# A minibinder on a helix and its neighbouring strands

The surface we are looking at is built around one helix of the target, an MPN domain-containing protein from Sphingomonadales. That helix displays small alanines among longer aromatic and charged side chains. A few strands lie beside it, and an 83-residue minibinder covers the patch mainly with its first and third helices.

Here is the target: MTTVLDKARQEPLDPQQARVSAMIAYLRRTVLAAPQGCERFHAIFVDDRRAFLADATLGEGGSAALSVRMRHLFAKALSVGANGLIIAHNHPSGDCRPSAKDIVSTRRLKEIAVALDIELIDHLIITESAVYSMRAGGNL

And here is the starting binder: QSFVTLEDIYNALLFILGGGKTAEKVVKLLAKELEKQNLKVSQKQYLKLVRKFNKFLKSGEKIDEKAIEKFVKEFIEELKKDQ

A model of the two together, with the target as the first chain:
Amino acid sequence: MTTVLDKARQEPLDPQQARVSAMIAYLRRTVLAAPQGCERFHAIFVDDRRAFLADATLGEGGSAALSVRMRHLFAKALSVGANGLIIAHNHPSGDCRPSAKDIVSTRRLKEIAVALDIELIDHLIITESAVYSMRAGGNL
Amino acid sequence: QSFVTLEDIYNALLFILGGGKTAEKVVKLLAKELEKQNLKVSQKQYLKLVRKFNKFLKSGEKIDEKAIEKFVKEFIEELKKDQ
């Protein structure tokens, strides 16, 4: 039972916060749809005003697949005229903390993006219950 | 086989739009049609919805209630063919 007083005092999220929350929910739904035990990488491509241009699933796999994912990612980014990228992947373990490989990969992604005048806005690690942001964690 | 919720759909549309009023109208109409026709949206159809909605927004056409109704009806017909 919600009191009239509680409803009257509830403030709505500002539009930017609501949009960021919606993006995270979309990414969570998308990467957690990966087959059990698999890491899925997904990218969102945005323009210079952070408007949605496109998205793509970058696939699943180990370090050899990383170079193939980077080529696919940046080919798509250039084809849609992206100014910014948001990358997400899941950890099947349920632990959203980045591995050493995640940190190294994020730095390589940033270096390539900068060289192409594209901003790596964030890289998110998503589990059922939590999200880790590379930017908030100081890894960007 | 997993199905998405109306909240999942709302969040995707809100994110793509950058604002919520058109997303609310689309979700309300979609919810009504899904319930009426006993249809569910799979993960694959959810991704299709996102792409179709992005294309709808970028068409350059006026986004009014008629256009929203047409968009929802077309998506529902695609769901019926898939199920």

The structures and rankings you will meet are all predictions, with no affinity measurement behind them. Each step mutates the parent, meaning the best design so far, and is compared with it. Mutations are always in the binder.

## Around the target's R29 and Y26

We begin with D8M. In the binder's first helix, D8 lies against the target's R29 and forms a salt bridge with it. The variant ranks far lower, and we keep the starting design. No reliable bound arrangement emerges. Methionine can lie along an arginine but cannot balance its charge, so the lost salt bridge is the likely cause.

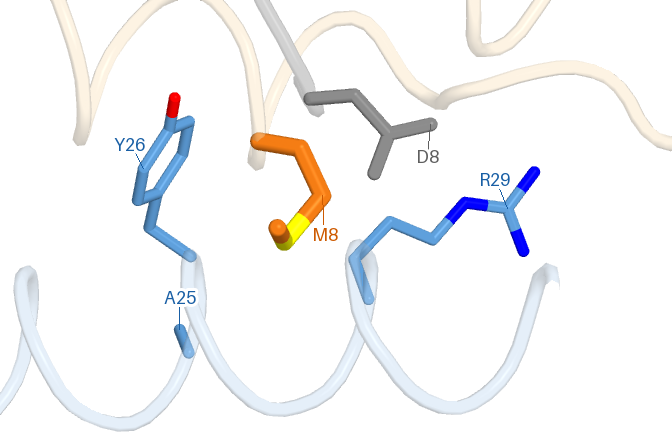
D8M near the target's A25, Y26 and R29, with the old side chain gray, the new one orange and target residues blue. Each close-up shows one of several predicted models, with close polar atoms joined by dashes; the description keeps to bonds found in a majority of the models.

Step 2 is G20R+L47H. G20, in the second helix, has no lasting contact, while L47, in the third, rests on the target's Y26. This pair ranks far higher and becomes the parent. R20 brushes the target's L13 and A18, and H47 keeps Y26 while also reaching T30. Histidine offers a ring to the tyrosine and polar atoms to the threonine, which may suit this spot, though the gain belongs to the pair.

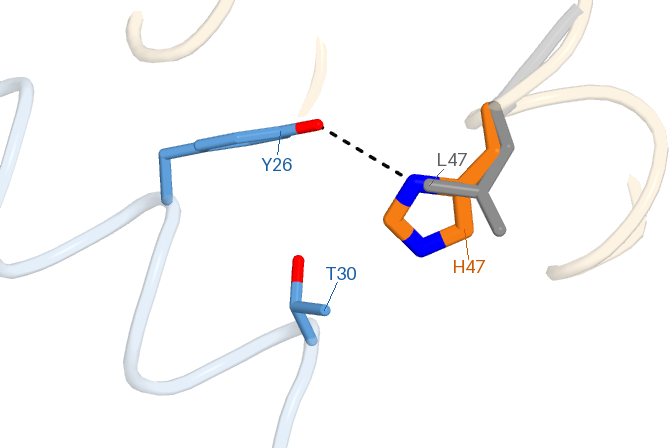
L47H beside the target's Y26 and T30.

Next comes Q1E+Y46I. Q1 is a free end of the binder, and Y46 leans from the third helix onto the target's Y26 and R29. The result ranks lower and is set aside. Neither new residue holds a contact, although the binder's V50 picks up the target's F52. Isoleucine probably lacks the reach and flat face of tyrosine, but we cannot exclude a cost from Q1E.

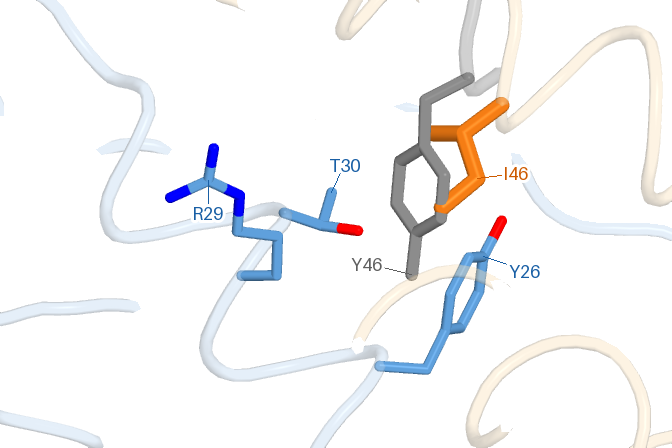
Y46I with the target's Y26, R29 and T30.

Step 4, N11D+Y46L, changes that tyrosine again, along with N11, which sits in the first helix over the target's A22 and A25. Here the design ranks far lower. D11 still covers both alanines, but L46 only grazes Y26. The binder's V50 gains the target's F52, while F15 stops packing on the target's R19. Losing the ring may hurt again, and a charge against nonpolar alanines could add to the cost.

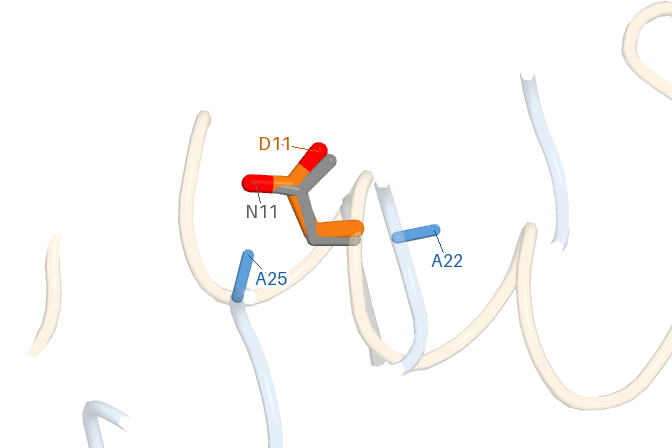
N11D over the target's A22 and A25.

## Across the middle of the patch

Now take F15I+N54V. The binder's F15 nestles among the target's R19, A22, M23, Y26, I44 and F52, with a backbone hydrogen bond to R19. N54, in the third helix, touches the target's F52 and hydrogen-bonds to the backbone of L53. Together the mutations rank far lower, and the binder's placement becomes uncertain. Isoleucine may underfill the pocket, and valine's side chain cannot hydrogen-bond; either could be responsible.

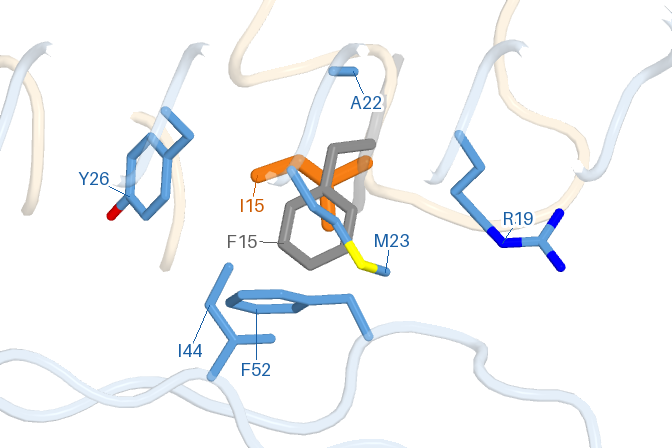
F15I among the target's R19, A22, M23, Y26, I44 and F52.

Step 6 is V4K+H47T. The binder's V4, in its opening loop, rests on the target's R29, and H47 spans Y26 and T30. We get a lower rank, so the parent stays. K4 hardly reaches R29, and T47 loses hold of the target. The binder's F3 now touches the target's V4 but gives up its backbone bond to R29. Binder Y46 also loses Y26, and N54 its bond to L53. Charge repulsion from lysine and the shortness of threonine are both plausible causes.

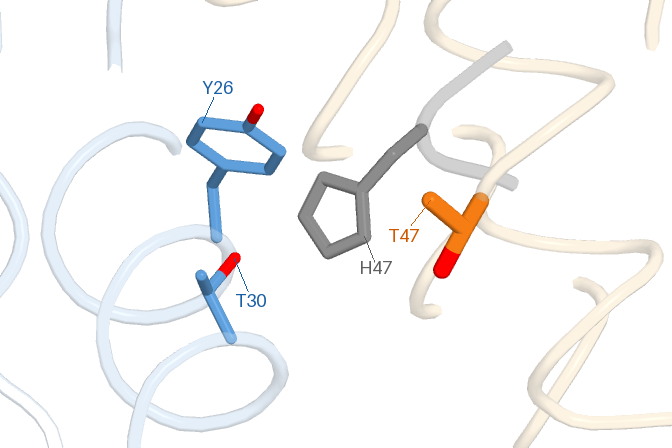
H47T next to the target's Y26 and T30.

## Along the rim

E7Y stands alone in step 7. In the parent, this first-helix glutamate forms a salt bridge with the target's K7. The tyrosine version ranks lower. Y7 finds no stable partner, so the mutation seems to give up a charge pair and get nothing back.

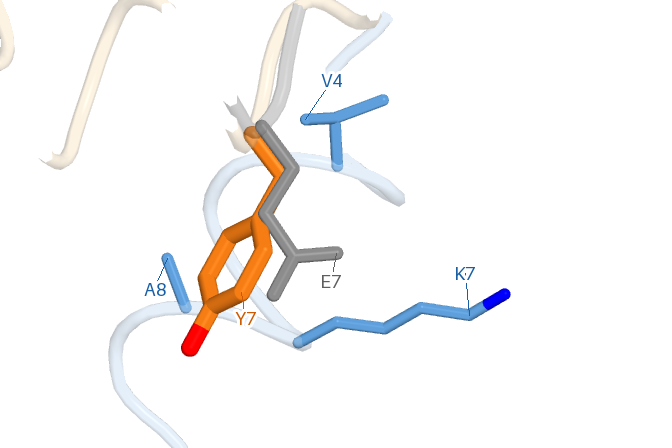
E7Y near the target's V4, K7 and A8.

Then we have Q43L, in the third helix, where glutamine hydrogen-bonds to the target's R29 and rests on A33. Leucine ranks higher, and we carry it forward. It touches the target's R29, A33 and R40 only lightly, while the binder's V50 gains F52. Perhaps a compact nonpolar side chain lets this helix settle better. The hydrogen bond, at least, appears dispensable.

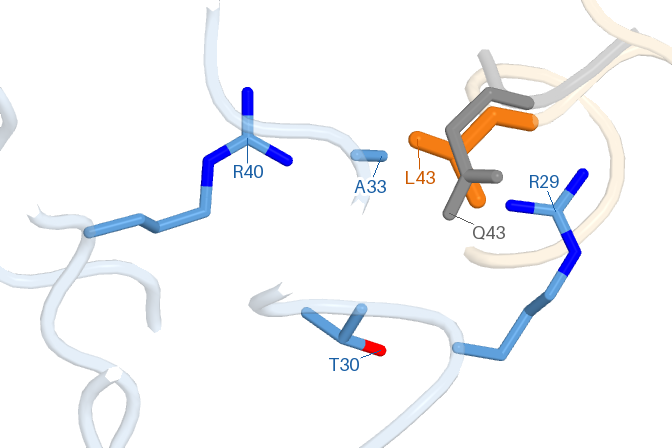
Q43L with the target's R29, T30, A33 and R40.

Step 9 returns to the binder's D8 and its salt bridge with the target's R29, this time with D8K. The rank is far lower, and again no dependable complex is predicted. Lysine would put one positive charge beside another. Since neutral methionine fares badly too, the simplest reading is that this position needs its negative charge.

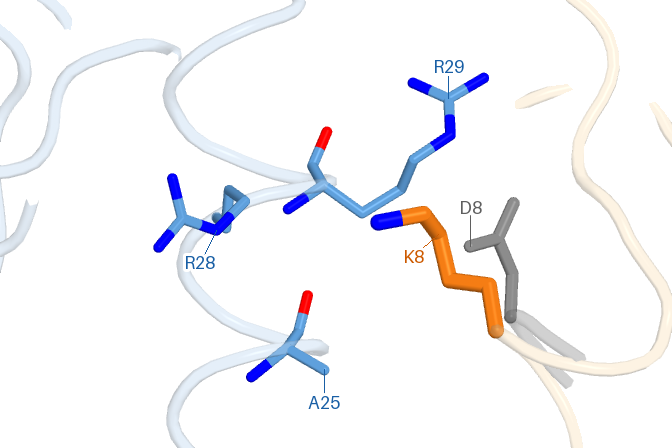
D8K laid onto the earlier design's pose, near the target's A25, R28 and R29.

## From the alanines to the strand edge

Consider L14R+V50L. In the first helix, L14 covers the target's A18 and A22; in the third, V50 contacts Y26 and F52. This combination ranks far lower than the parent. R14 makes no lasting contact, and L50 keeps only Y26. The binder's N11 also loses A22, and N54 its bond to L53. Arginine is probably a poor match for alanines, and the longer leucine may displace its helix, but their effects are not separated.

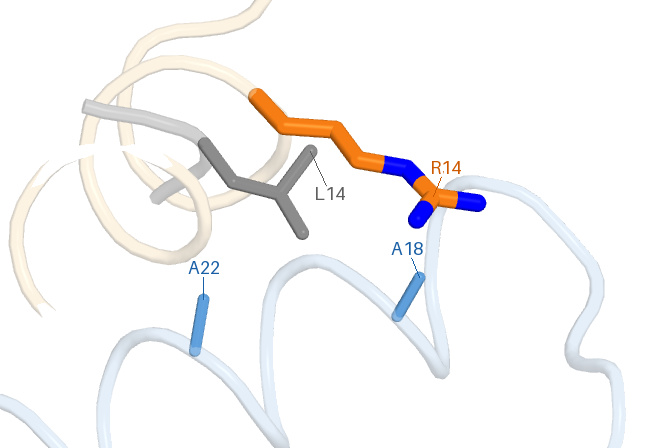
L14R beside the target's A18 and A22.

Step 11 combines L43Y+N54Q. L43 skims the target's R29, A33 and R40, while N54 touches F52 and bonds to the L53 backbone. The variant comes out lower in rank. Y43 rests on A33, and Q54 keeps F52 but bonds to the target's D55 instead. Meanwhile the binder's V4 loses R29, and both Y46 and H47 lose Y26. The larger side chains may be nudging the binder off the target's helix.

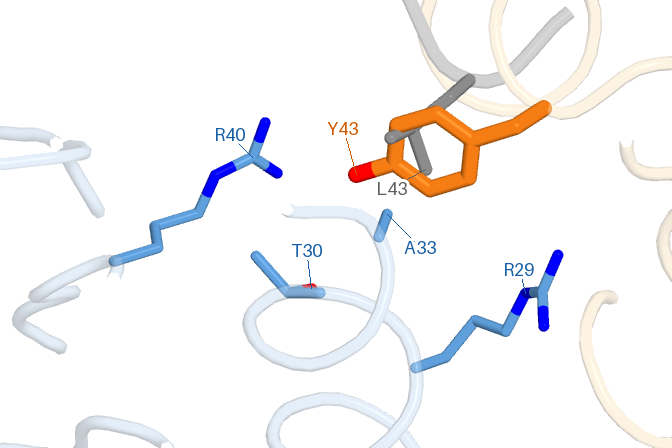
L43Y with the target's R29, T30, A33 and R40.

With N54F we change only the asparagine that meets the target's F52 and L53 backbone. It ranks lower. F54 packs against both residues but cannot make the hydrogen bond, and packing fades between binder F15 and target R19, and between binder V50 and target F52. Valine, glutamine and phenylalanine have each appeared here in lower-ranked designs, which suggests that asparagine's length and polar tip both matter.

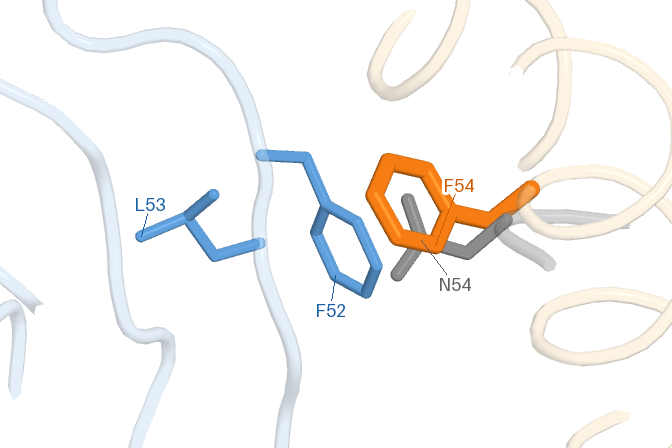
N54F against the target's F52 and L53.

Step 13, L14F, replaces the leucine over the target's A18 and A22. The ranking is essentially unchanged, so we stay with leucine. F14 covers both alanines and adds the target's R19. The binder's I16 gains a backbone bond to R19, while F15 stops packing on it. This position seems to accept either nonpolar side chain, with the gains and losses roughly cancelling.

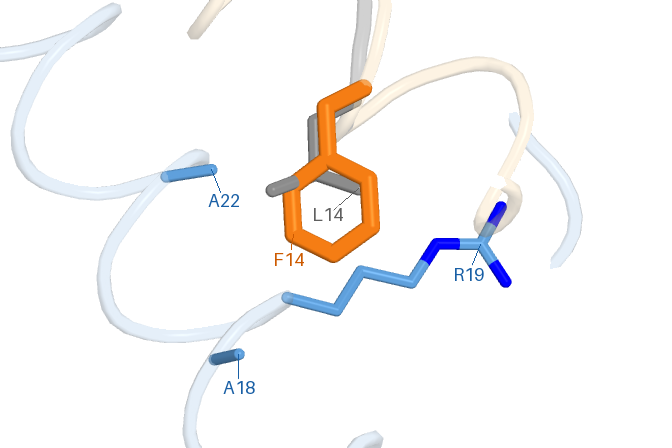
L14F over the target's A18, R19 and A22.

## The loop and outer edges

Back in the binder's opening loop, we try S2T+V4Q. S2 lightly touches the target's R29, and V4 lies against it. The pair ranks far lower. Both new residues are out of steady contact, and the binder's F3 loses its backbone bond to R29. That bond has now gone with both replacements of the valine, so V4 may help position the loop, though neither was tested alone.

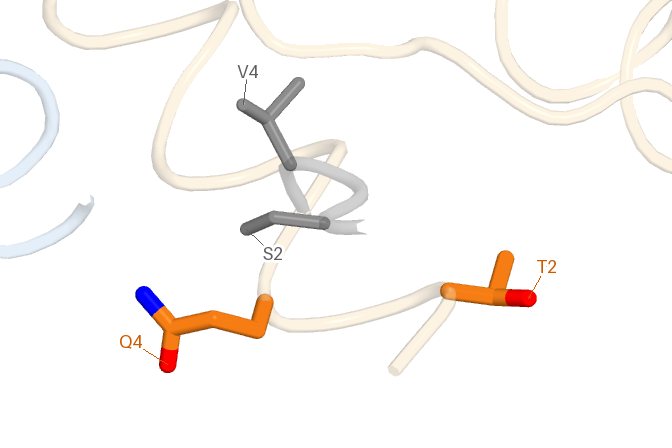
V4Q and S2T, with the old binder laid onto the new pose and no target residue close enough to draw.

Step 15 is K58Y, in the third helix, where lysine hydrogen-bonds to the backbone of the target's F52. Tyrosine ranks lower, making only glancing contact with the target's A51 and F52. A flexible chain tipped with an amine probably reaches that backbone more easily than a rigid ring does.

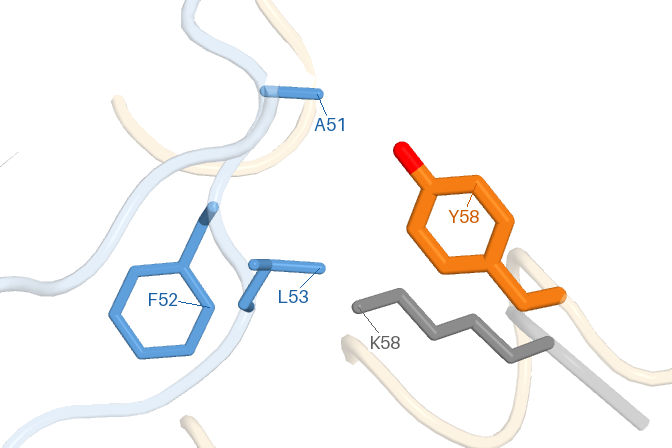
K58Y near the target's A51, F52 and L53.

Next is F3I+R20L. The binder's F3 bonds through its backbone to the target's R29, and R20 brushes the target's P12, L13 and A18. This design ranks below the parent. I3 preserves the backbone bond, whereas L20 loses touch with the target. Arginine's reach may be useful here, although the phenylalanine could also be supporting the binder's own fold.

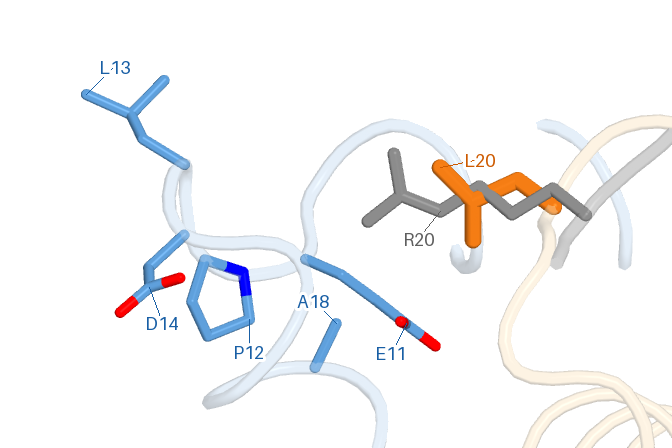
R20L with the target's E11, P12, L13, D14 and A18.

Step 17 brings L17S+S42N. L17 is in the first helix, S42 is in a loop, and neither has a regular partner on the target. The variant ranks higher and takes over as parent. The new residues make no steady contact either, though the binder's K28 now rests on the target's L5. A shift within the binder is possible, but the contacts do not really explain the gain.

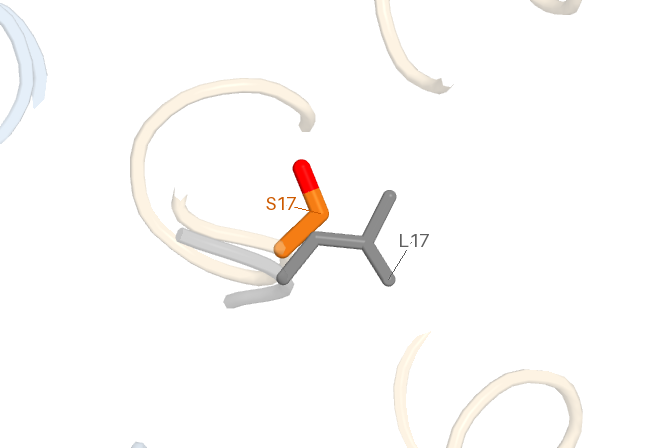
L17S, with no target residue close enough to draw.

Step 18 is F15W, at the phenylalanine surrounded by the target's R19, A22, M23, Y26, I44 and F52. The design ranks far lower, and the parent stands. W15 keeps all those neighbours and the backbone bond to R19, yet the binder's N54 loses its bond to L53. The bigger ring may prop the interface apart. Taken with the isoleucine variant, this suggests a pocket particular about size and shape.

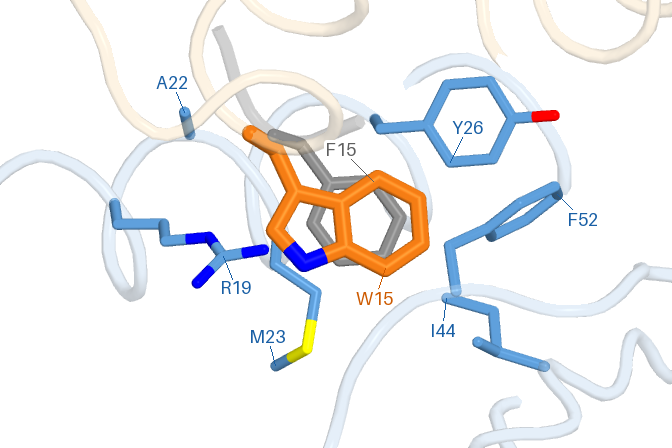
F15W among the target's R19, A22, M23, Y26, I44 and F52.

## What this surface asks for

The best design is the one from step 17. It carries L17S+G20R+S42N+Q43L+L47H and ranks far higher than the start.

Its sequence is: QSFVTLEDIYNALLFISGGRKTAEKVVKLLAKELEKQNLKVNLKQYHKLVRKFNKFLKSGEKIDEKAIEKFVKEFIEELKKDQ

Its interface is confidently predicted. The binder's H47 hydrogen-bonds to the target's T30, R20 bonds to the backbone of L13, and E24 forms a salt bridge with R9.

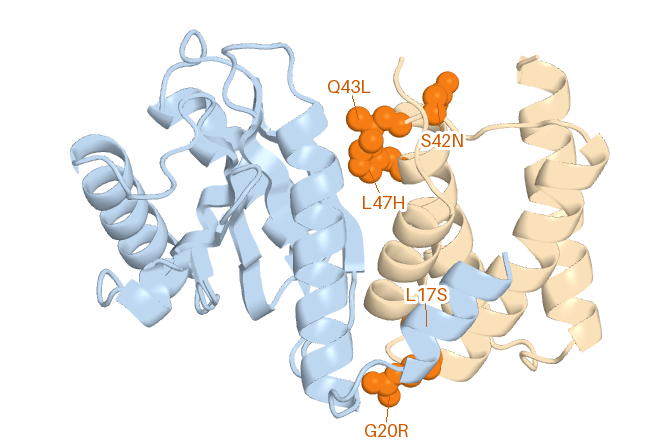
The final complex, with the target pale blue, the binder pale orange and side chains that differ from the start as orange spheres.

The predictions favor a binder that surrounds the target's R29, with aspartate at position 8 and valine at 4 beside a loop backbone that can hydrogen-bond. In the middle they favor phenylalanine at 15, with leucine or phenylalanine at 14 over the target's alanines. Around the target's Y26, they point to tyrosine at 46, histidine at 47 and valine at 50, although that evidence comes from paired mutations.

Toward the edges, they favor asparagine at 54 and lysine at 58 to meet the target's backbone, glutamate at 7 near the target's K7, leucine at 43 and, more tentatively, arginine at 20. They argue against removing the negative charge facing R29, resizing the ring at 15, placing charges over the alanines, or trading these edge backbone bonds and salt bridges for aromatic bulk.